# Side-Chain Swaps on a Nanobody Against a PIN Domain Nuclease

The landmark of this target site is an exposed tryptophan, set among helices that also offer phenylalanines, tyrosines and lysines. The target is a PIN domain nuclease from Bacteroidota, and the binder is a nanobody. Each candidate below carries one or two swaps, made on the best design so far. All structures and outcomes here are computed from modelled interfaces; none has been measured in the laboratory.

Target sequence: MEIICLDTSVLVEYYRSKDKSKSFWFALSMKYQFNIPAVVKYEILRGDKKKDKFWINIFEYISILPFDTECAEIASEIYQLLKGKNQLVGSDDIMIAATAKKNKLKIATVNSEHFYRIEGIKIISPKDLNL

Starting nanobody: QVQLQESGGGLVQAGGSLRLSCAASGHTVSYLGMGWFRQAPGKEREFVGAISRREGSTSYADSVKDRFTISRDNAKNTVYLEMNNLKPEDTAVYYCAATFPLPGPVPAEELYGYWGQGTQVTVSS

Predicted complex (target, then binder):
Amino acid sequence: MEIICLDTSVLVEYYRSKDKSKSFWFALSMKYQFNIPAVVKYEILRGDKKKDKFWINIFEYISILPFDTECAEIASEIYQLLKGKNQLVGSDDIMIAATAKKNKLKIATVNSEHFYRIEGIKIISPKDLNL
Amino acid sequence: QVQLQESGGGLVQAGGSLRLSCAASGHTVSYLGMGWFRQAPGKEREFVGAISRREGSTSYADSVKDRFTISRDNAKNTVYLEMNNLKPEDTAVYYCAATFPLPGPVPAEELYGYWGQGTQVTVSS
Repeated sequence: MEIICLDTSVLVEYYRSKDKSKSFWFALSMKYQFNIPAVVKYEILRGDKKKDKFWINIFEYISILPFDTECAEIASEIYQLLKGKNQLVGSDDIMIAATAKKNKLKIATVNSEHFYRIEGIKIISPKDLNL
Repeated sequence: QVQLQESGGGLVQAGGSLRLSCAASGHTVSYLGMGWFRQAPGKEREFVGAISRREGSTSYADSVKDRFTISRDNAKNTVYLEMNNLKPEDTAVYYCAATFPLPGPVPAEELYGYWGQGTQVTVSS
């Protein structure tokens, strides 16, 4: 099965869902395997004051993609292109996109507006799965 | 919503065998990671074994390894726990549980989002 990157929004939507079987992540799991960019792990853990065992276990079961020096170069390129078009997004989103781009992976997100202006990456949103 | 119903519990003599069933509704069982857990009186719930979604790889707690087998029947949308050479220490309420997006058999109960009500297994000496 094809491997894709999960954005923070996908994991949080699943975590908060009353019916996990209707979550976007469940629908994705019918077709894809998953990696998580390190920046997504950072975003989740900085908000996880109670150290929920759910997150501890998730990060043991899904591969984490590092943010390395090549990711930094790609993120800088994305930043300059978006700034030049007056279309900057948050720095965490740029770093997530750079990680996906380096690894040639699609990004699954419920916030497609954060990523669709970034050239060279492909997005999967709930609308793409008719959700 | 995924709903799980265990059945097949009861009283059995030590050395005997018993097969538990976990019928799933609301989703196709082959897309679910499924686990079996048990809780004896006065003890914490413990992992028994799990079967991965799709490929059906299995993992078991050391205490039941080689005695218990998990299998899946997609036509009946049901997962089974076949228990052989039962011992009095196997006496517990047995629960089935489901998780979705994860590969491989999952032993961590915190990752299971849906649980059955449990079925009692009593092993007499």

Numbering runs straight along each chain, not by an antibody scheme. The tryptophan is the target's Trp25. In the starting model the binder's third loop, CDR3, covers it with Pro101 and Leu102, while Phe100 sits by the target's Phe26 and Lys20, and Leu111 lies further along, against Phe54, Asn57, Ile58 and Tyr61. From CDR2, Arg53 and Arg54 reach the target's Ser29 and Met30.

## p.Leu102Arg

Problem: Leu102, in CDR3, touches the target's Trp25, Ile58 and Ile62. Rank p.Leu102Arg against the starting design: which binds the target more strongly?

Solution: The starting design is predicted to bind more strongly, so it remains the best design so far. Leucine rests among three greasy target residues. With arginine there, the model finds no placement it can trust. A likely reason is that a charged side chain is poorly suited to such oily surroundings.

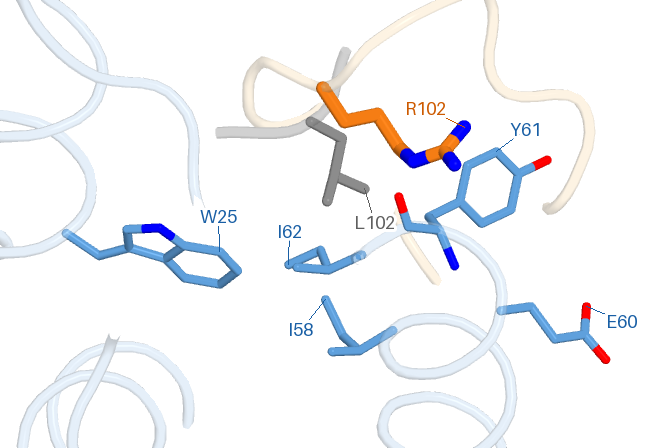
Close-up of p.Leu102Arg laid onto the earlier design's pose, with the old side chain gray, the new one orange and the target's Trp25, Ile58 and Ile62 among the residues in blue. Throughout, dashed lines are the polar contacts of just the one model drawn; some don't hold up in repeat predictions, and the text doesn't count them.

## p.Tyr114Arg

Problem: Tyr114, near the end of CDR3, hydrogen-bonds to the target's Asp19 and to the backbone of Lys20, and also rests against Lys20. Does the p.Tyr114Arg variant hold on to the target more tightly?

Solution: Seemingly yes; the model predicts a tighter grip, and this candidate becomes the best design so far. That is surprising on the contacts alone, because Arg114 makes no lasting contact of its own. Elsewhere, the binder's Arg53 adds a hydrogen bond to the Ser29 side chain, and Leu102 now touches Tyr61. Whether those small gains account for the result is unclear.

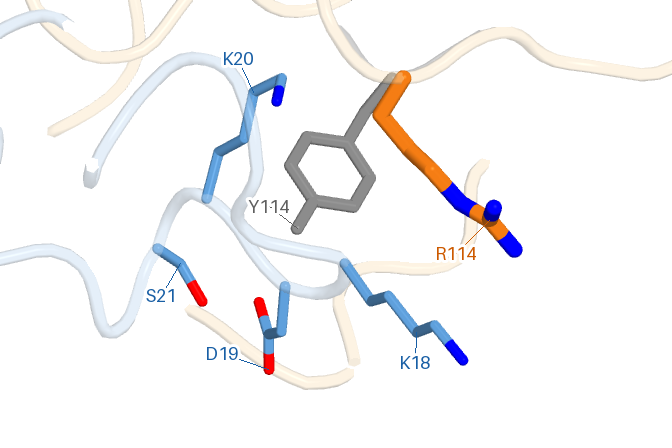
Close-up of p.Tyr114Arg, with the target's Lys18, Asp19, Lys20 and Ser21.

## p.Phe100Asn/p.Pro101Leu

Problem: Two CDR3 neighbours change together. Phe100 lies against the target's Lys20, Ser21 and Phe26; Pro101 lies against Tyr14 and Trp25. In which direction does p.Phe100Asn/p.Pro101Leu push binding?

Solution: Downward, according to the prediction, and the best design so far is unchanged. The whole binder shifts. Asn100 now bonds to the backbone of Ser29, and Leu101 keeps Trp25 but loses Tyr14. The binder's Glu44 gains a salt bridge with Lys53, yet His27 leaves Phe26 and Arg53 leaves Ser29. Small, polar asparagine probably replaces phenylalanine poorly beside an aromatic residue, though the two swaps cannot be judged apart.

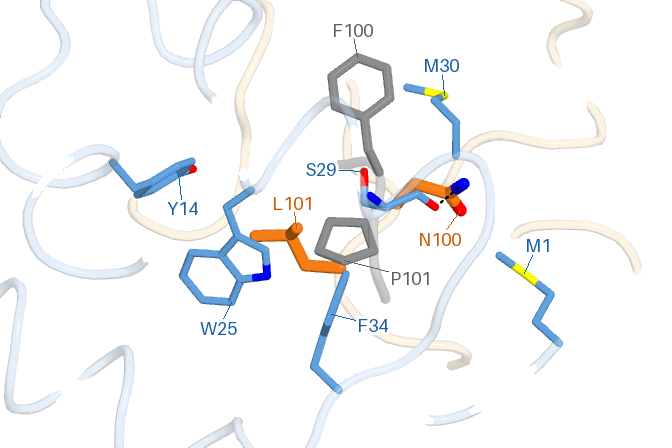
Close-up of p.Phe100Asn/p.Pro101Leu, with the old binder laid onto the new pose and the target's Tyr14, Trp25, Ser29 and Phe34 among the residues drawn.

## p.His27Leu

Problem: His27, in CDR1, rests on the target's Phe26. Does p.His27Leu favour binding or disfavour it?

Solution: It disfavours binding in the model, and the best design so far stays in place. Leu27 still rests on Phe26, so the local contact survives in name. The one recorded loss is at a distance, where the binder's Leu102 no longer touches Ile58. Perhaps histidine's aromatic ring suits Phe26 better than leucine's plain hydrocarbon, but the contacts alone do not settle it.

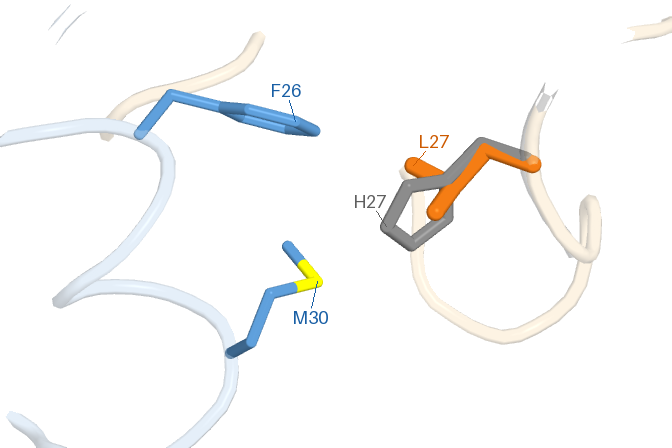
Close-up of p.His27Leu, with the old binder laid onto the new pose and the target's Phe26 and Met30.

## p.Arg53His/p.Arg54Tyr

Problem: Both arginines sit in CDR2. Arg53 hydrogen-bonds to the backbone and side chain of the target's Ser29 and also touches Met30; Arg54 only grazes Met30 in this model. Rank p.Arg53His/p.Arg54Tyr against the best design so far: which binds the target more strongly?

Solution: The best design so far does, by a large predicted margin, and it is kept. Neither new side chain can be placed with confidence. Histidine is shorter than arginine, so the bonds to Ser29 may be out of its reach. Since both arginines go at once, their shares of the loss remain unknown.

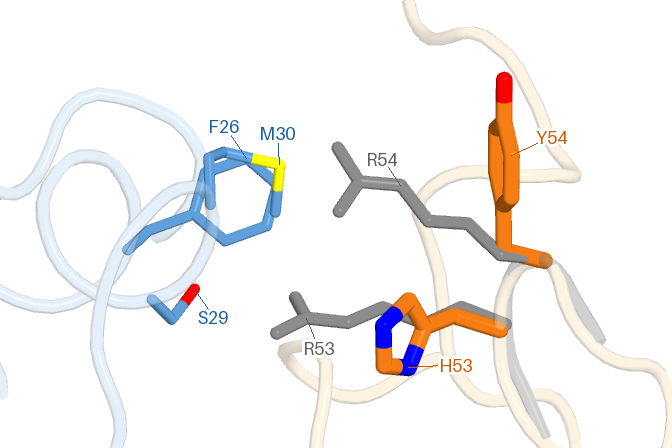
Close-up of p.Arg53His/p.Arg54Tyr laid onto the earlier design's pose, with the target's Phe26, Ser29 and Met30.

## p.Pro101Asp/p.Leu111Phe

Problem: These swaps fall at two separate points of CDR3. Pro101 covers the target's Tyr14 and Trp25, while Leu111 nestles among Phe54, Asn57, Ile58 and Tyr61. Does the p.Pro101Asp/p.Leu111Phe variant hold on to the target more tightly?

Solution: Seemingly not; its grip is predicted to loosen greatly, and the best design so far stands. The model cannot settle either replacement. A negative charge beside Trp25 is a plausible handicap, and phenylalanine is bulkier than the leucine it replaces, but this pair cannot show which matters.

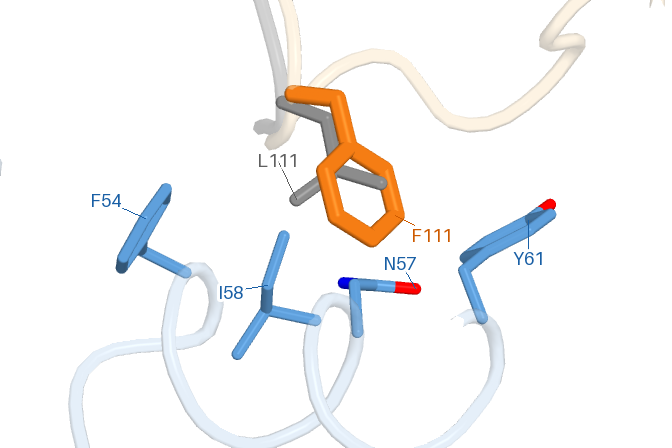
Close-up of p.Leu111Phe laid onto the earlier design's pose, with the target's Phe54, Asn57, Ile58 and Tyr61.

## p.Ser30Arg/p.Leu32Gln

Problem: Both positions are in CDR1. Ser30 makes no lasting contact, whereas Leu32 rests on the target's Phe26. In which direction does p.Ser30Arg/p.Leu32Gln push binding?

Solution: Steeply downward, by the model's estimate, so the best design so far carries on unchanged. Arg30 finds no partner, and Gln32 makes only slight contact with Phe26. Pro101 gains Ser29, but Arg53 loses its hydrogen bond to that serine's side chain and its packing there, and Phe100 loses Ser21. Polar glutamine is probably a weaker match for Phe26 than leucine, though the effect of Arg30 is not separated out.

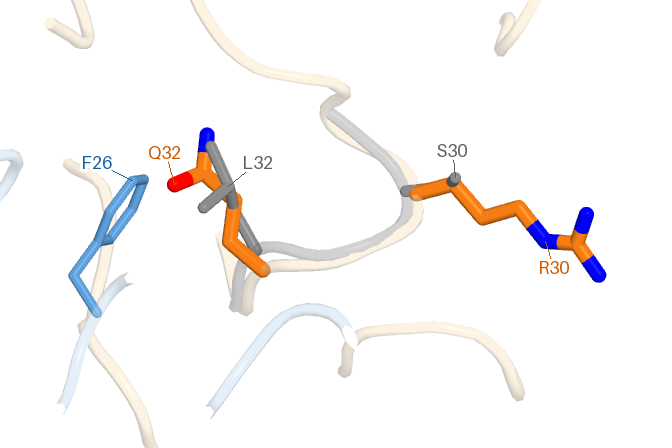
Close-up of p.Ser30Arg/p.Leu32Gln, with the old binder laid onto the new pose and the target's Phe26.

## p.Pro101Trp/p.Glu110Trp

Problem: Pro101 again faces the target's Tyr14 and Trp25. Glu110, also in CDR3, lies against Lys53 and hydrogen-bonds to Asn57. Does p.Pro101Trp/p.Glu110Trp favour binding or disfavour it?

Solution: It is predicted to disfavour binding strongly, and the best design so far holds its place. Neither tryptophan gets a dependable position. At 110 the swap removes a negative charge from beside the positive Lys53, a likely cost; at 101 the sheer size of tryptophan may be a problem. The pair leaves the two effects entangled.

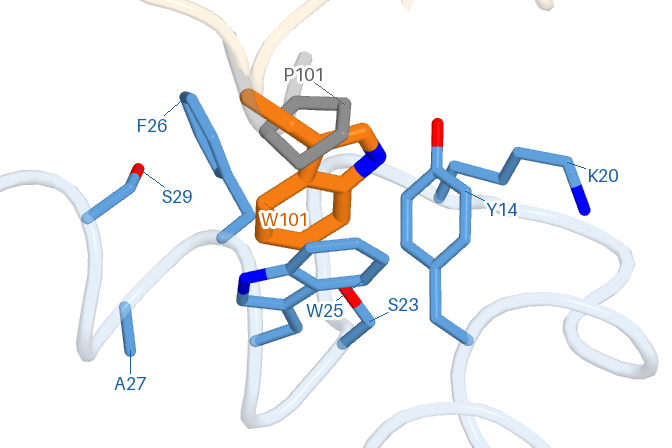
Close-up of p.Pro101Trp laid onto the earlier design's pose, with the target's Tyr14, Trp25, Phe26 and Ser29 among the residues drawn.

## p.Phe100Arg

Problem: Phe100 returns, this time alone, with its contacts to the target's Lys20, Ser21 and Phe26. Rank p.Phe100Arg against the best design so far: which binds the target more strongly?

Solution: The best design so far is again the stronger in the model, by a wide margin, and it is retained. Arg100 has no reliable placement. Arginine brings a positive charge close to the equally positive Lys20 and gives up the aromatic ring beside Phe26, which probably explains the drop.

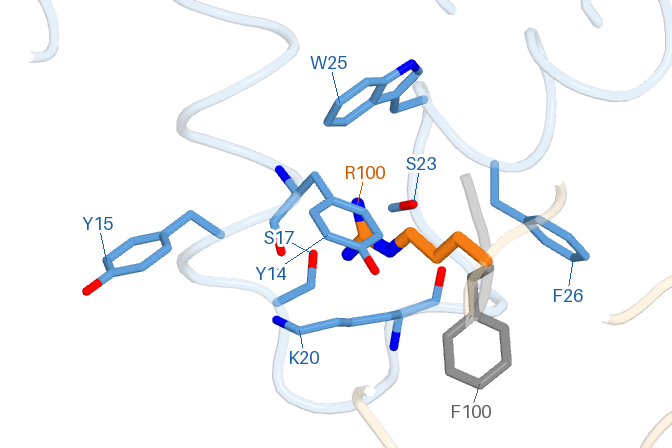
Close-up of p.Phe100Arg laid onto the earlier design's pose, with the target's Tyr14, Lys20, Trp25 and Phe26 among the residues drawn.

## p.Leu102Phe/p.Pro107Arg

Problem: Leu102 now touches the target's Ile58, Tyr61 and Ile62, and Pro107, further along CDR3, touches Tyr61. Does the p.Leu102Phe/p.Pro107Arg variant hold on to the target more tightly?

Solution: Seemingly yes, and by a large predicted step; it becomes the best design so far. Phe102 touches Trp25, Ile58 and Tyr61, while Arg107 hydrogen-bonds to Tyr61 through its backbone. A larger aromatic side chain plausibly suits this greasy, aromatic patch, but the credit is shared, since neither swap is tried alone.

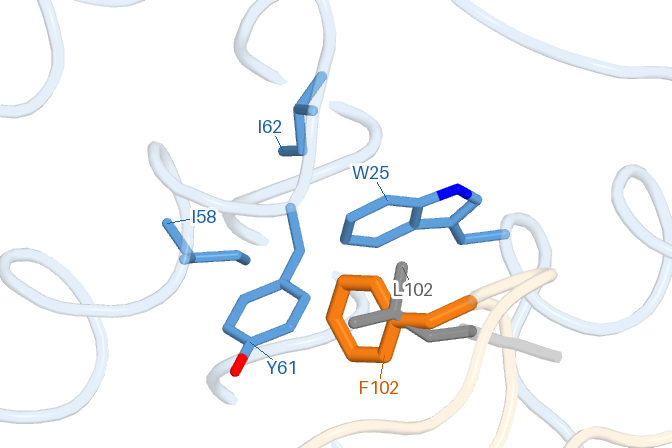
Close-up of p.Leu102Phe, with the target's Trp25, Ile58, Tyr61 and Ile62.

## p.Glu110Lys

Problem: Glu110 lies against the target's Lys53 and hydrogen-bonds to Asn57. In which direction does p.Glu110Lys push binding?

Solution: Sharply downward in the prediction; the best design so far is not replaced. Lys110 does find a salt bridge with Asp52, and Phe102 gains Ile62. But the bond to Asn57 goes, and Lys110 still lies against Lys53. Two positive charges side by side probably cost more than the new salt bridge returns.

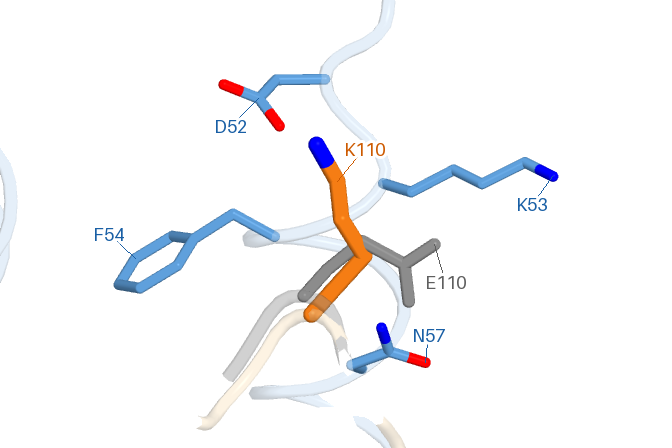
Close-up of p.Glu110Lys, with the target's Asp52, Lys53, Phe54 and Asn57.

## p.Pro101Leu/p.Phe102Gly

Problem: Pro101 sits on the target's Tyr14 and Trp25, and its neighbour Phe102 on Trp25, Ile58 and Tyr61. Does p.Pro101Leu/p.Phe102Gly favour binding or disfavour it?

Solution: It disfavours binding heavily, the model suggests, and the best design so far remains. Leu101 keeps both of proline's contacts and adds Ile58. Gly102 retains only a backbone hydrogen bond to Tyr61. Losing the whole aromatic side chain at 102 is the likelier cause, though leucine's part is not isolated.

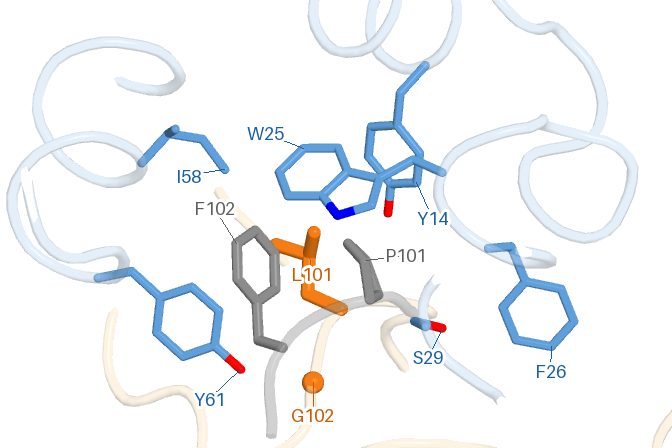
Close-up of p.Pro101Leu/p.Phe102Gly, with the target's Tyr14, Trp25, Ile58 and Tyr61 among the residues drawn.

## p.Tyr31Gly/p.Leu111Phe

Problem: Tyr31, in CDR1, rests on the target's Met30. Leu111, in CDR3, holds its place among Phe54, Asn57, Ile58 and Tyr61. Rank p.Tyr31Gly/p.Leu111Phe against the best design so far: which binds the target more strongly?

Solution: The best design so far is expected to bind far more strongly, and it is kept. The model has no firm position for either new residue. Glycine has no side chain to cover Met30, a probable loss. Phe111 is once more tested only in company, so its own effect stays open.

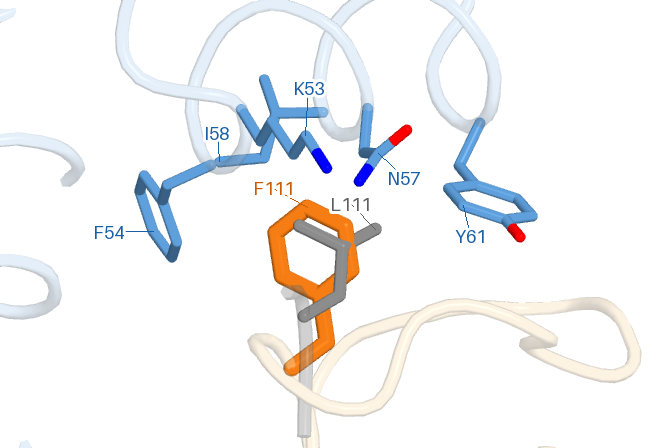
Close-up of p.Leu111Phe, with the target's Phe54, Asn57, Ile58 and Tyr61 among the residues drawn.

## p.Val106Phe

Problem: Val106, in CDR3, touches the target's Tyr61. Does the p.Val106Phe variant hold on to the target more tightly?

Solution: Seemingly not; its predicted grip loosens greatly, and the best design so far is untouched. Phe106 still touches Tyr61, and Phe102 gains Ile62. Around them, however, Arg107 loses its backbone bond to Tyr61, Ala108 loses Asn57 and Leu111 loses Phe54. The extra bulk probably disturbs the neighbouring loop.

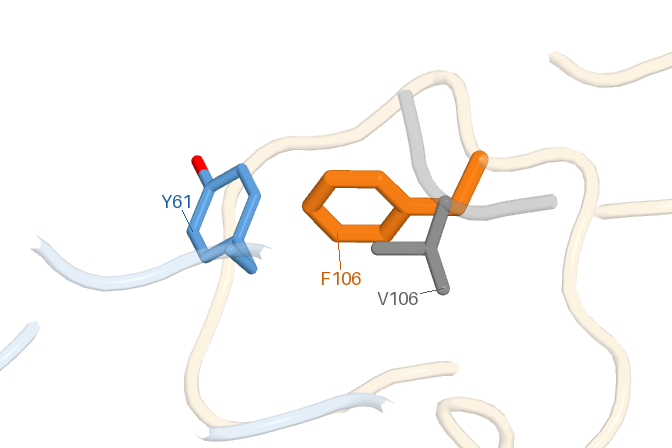
Close-up of p.Val106Phe, with the target's Tyr61.

## p.Pro101Ile/p.Gly113Asp

Problem: Pro101 touches the target's Tyr14 and Trp25, while Gly113, late in CDR3, has no lasting contact. In which direction does p.Pro101Ile/p.Gly113Asp push binding?

Solution: Downward, by prediction, and the best design so far continues. On paper the contacts look good: Ile101 keeps Tyr14 and Trp25 and adds Phe34, and Asp113 meets the oppositely charged Lys20. Phe102 trades Trp25 for Ile62. Nothing here clearly explains the decline.

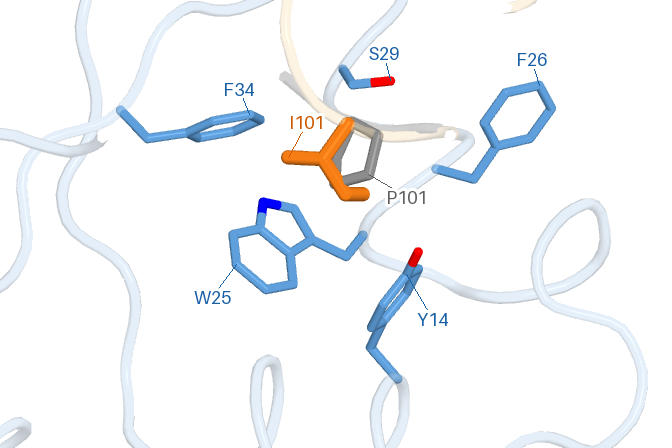
Close-up of p.Pro101Ile, with the target's Tyr14, Trp25, Phe26, Ser29 and Phe34.

## p.Pro101Val/p.Gly104Leu

Problem: Pro101 still covers the target's Tyr14 and Trp25, and Gly104, at the middle of CDR3, makes no lasting contact. Does p.Pro101Val/p.Gly104Leu favour binding or disfavour it?

Solution: It favours binding in the model, and this candidate becomes the best design so far. Val101 touches Tyr14, Trp25, Phe26 and Ser29, a wider reach than proline had. Leu104 only brushes Tyr61, and Phe102 gives up Trp25. A compact greasy side chain seems to suit position 101, but leucine at 104 may also contribute.

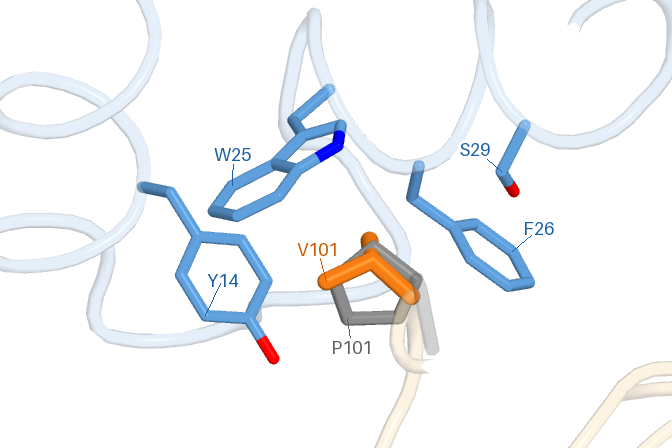
Close-up of p.Pro101Val, with the target's Tyr14, Trp25, Phe26 and Ser29.

## The Final Design

The last candidate is the overall best, predicted to bind far more strongly than the starting nanobody. It carries p.Pro101Val, p.Leu102Phe, p.Gly104Leu, p.Pro107Arg and p.Tyr114Arg, and the model is confident of its interface.

Final nanobody: QVQLQESGGGLVQAGGSLRLSCAASGHTVSYLGMGWFRQAPGKEREFVGAISRREGSTSYADSVKDRFTISRDNAKNTVYLEMNNLKPEDTAVYYCAATFVFPLPVRAEELYGRWGQGTQVTVSS

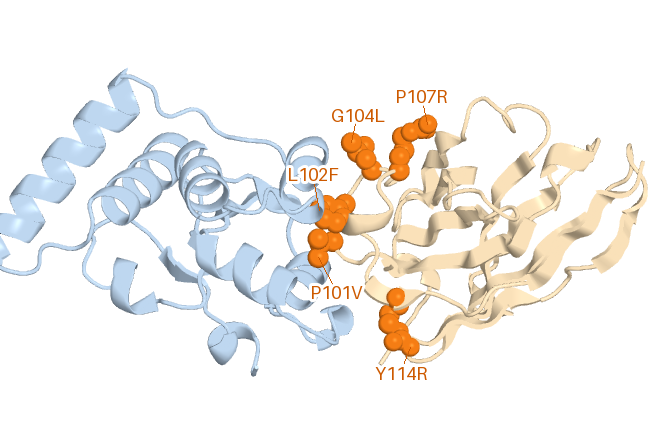
The whole final complex, with the target pale blue, the binder pale orange and the side chains that differ from the start shown as orange spheres.

## What This Target Wants From a Binder

The predictions favour a greasy, partly aromatic CDR3 centre. Position 100 wants phenylalanine beside the target's Phe26 and Lys20; arginine alone fails there, and asparagine fails in a pair. Position 102 wants a sizeable greasy side chain against Ile58 and Tyr61. Phenylalanine does well there alongside Arg107, while arginine and, in a pair, glycine do not.

Position 101, over Trp25, is fussier. Valine appears in a winning pair, whereas leucine, isoleucine, aspartate and tryptophan appear only in losing ones, so good contacts there are no guarantee. At 106, valine is favoured over bulkier phenylalanine. Leucine at 111 is best left alone, since phenylalanine loses in both pairs that include it.

Near Lys53, position 110 wants a negative charge: lysine is clearly disfavoured, and tryptophan loses in a pair. In CDR2, the arginines at 53 and 54 serve Ser29 and Met30 and are safest kept together. In CDR1, His27 is favoured over leucine, and Leu32 and Tyr31 look worth keeping, though each is tested only with a partner. Arginine at 114 is favoured for reasons the contacts do not show.

Above all, the predictions advise against placing positive charge beside the target's lysines, or charge of any kind in the greasy patch around Trp25.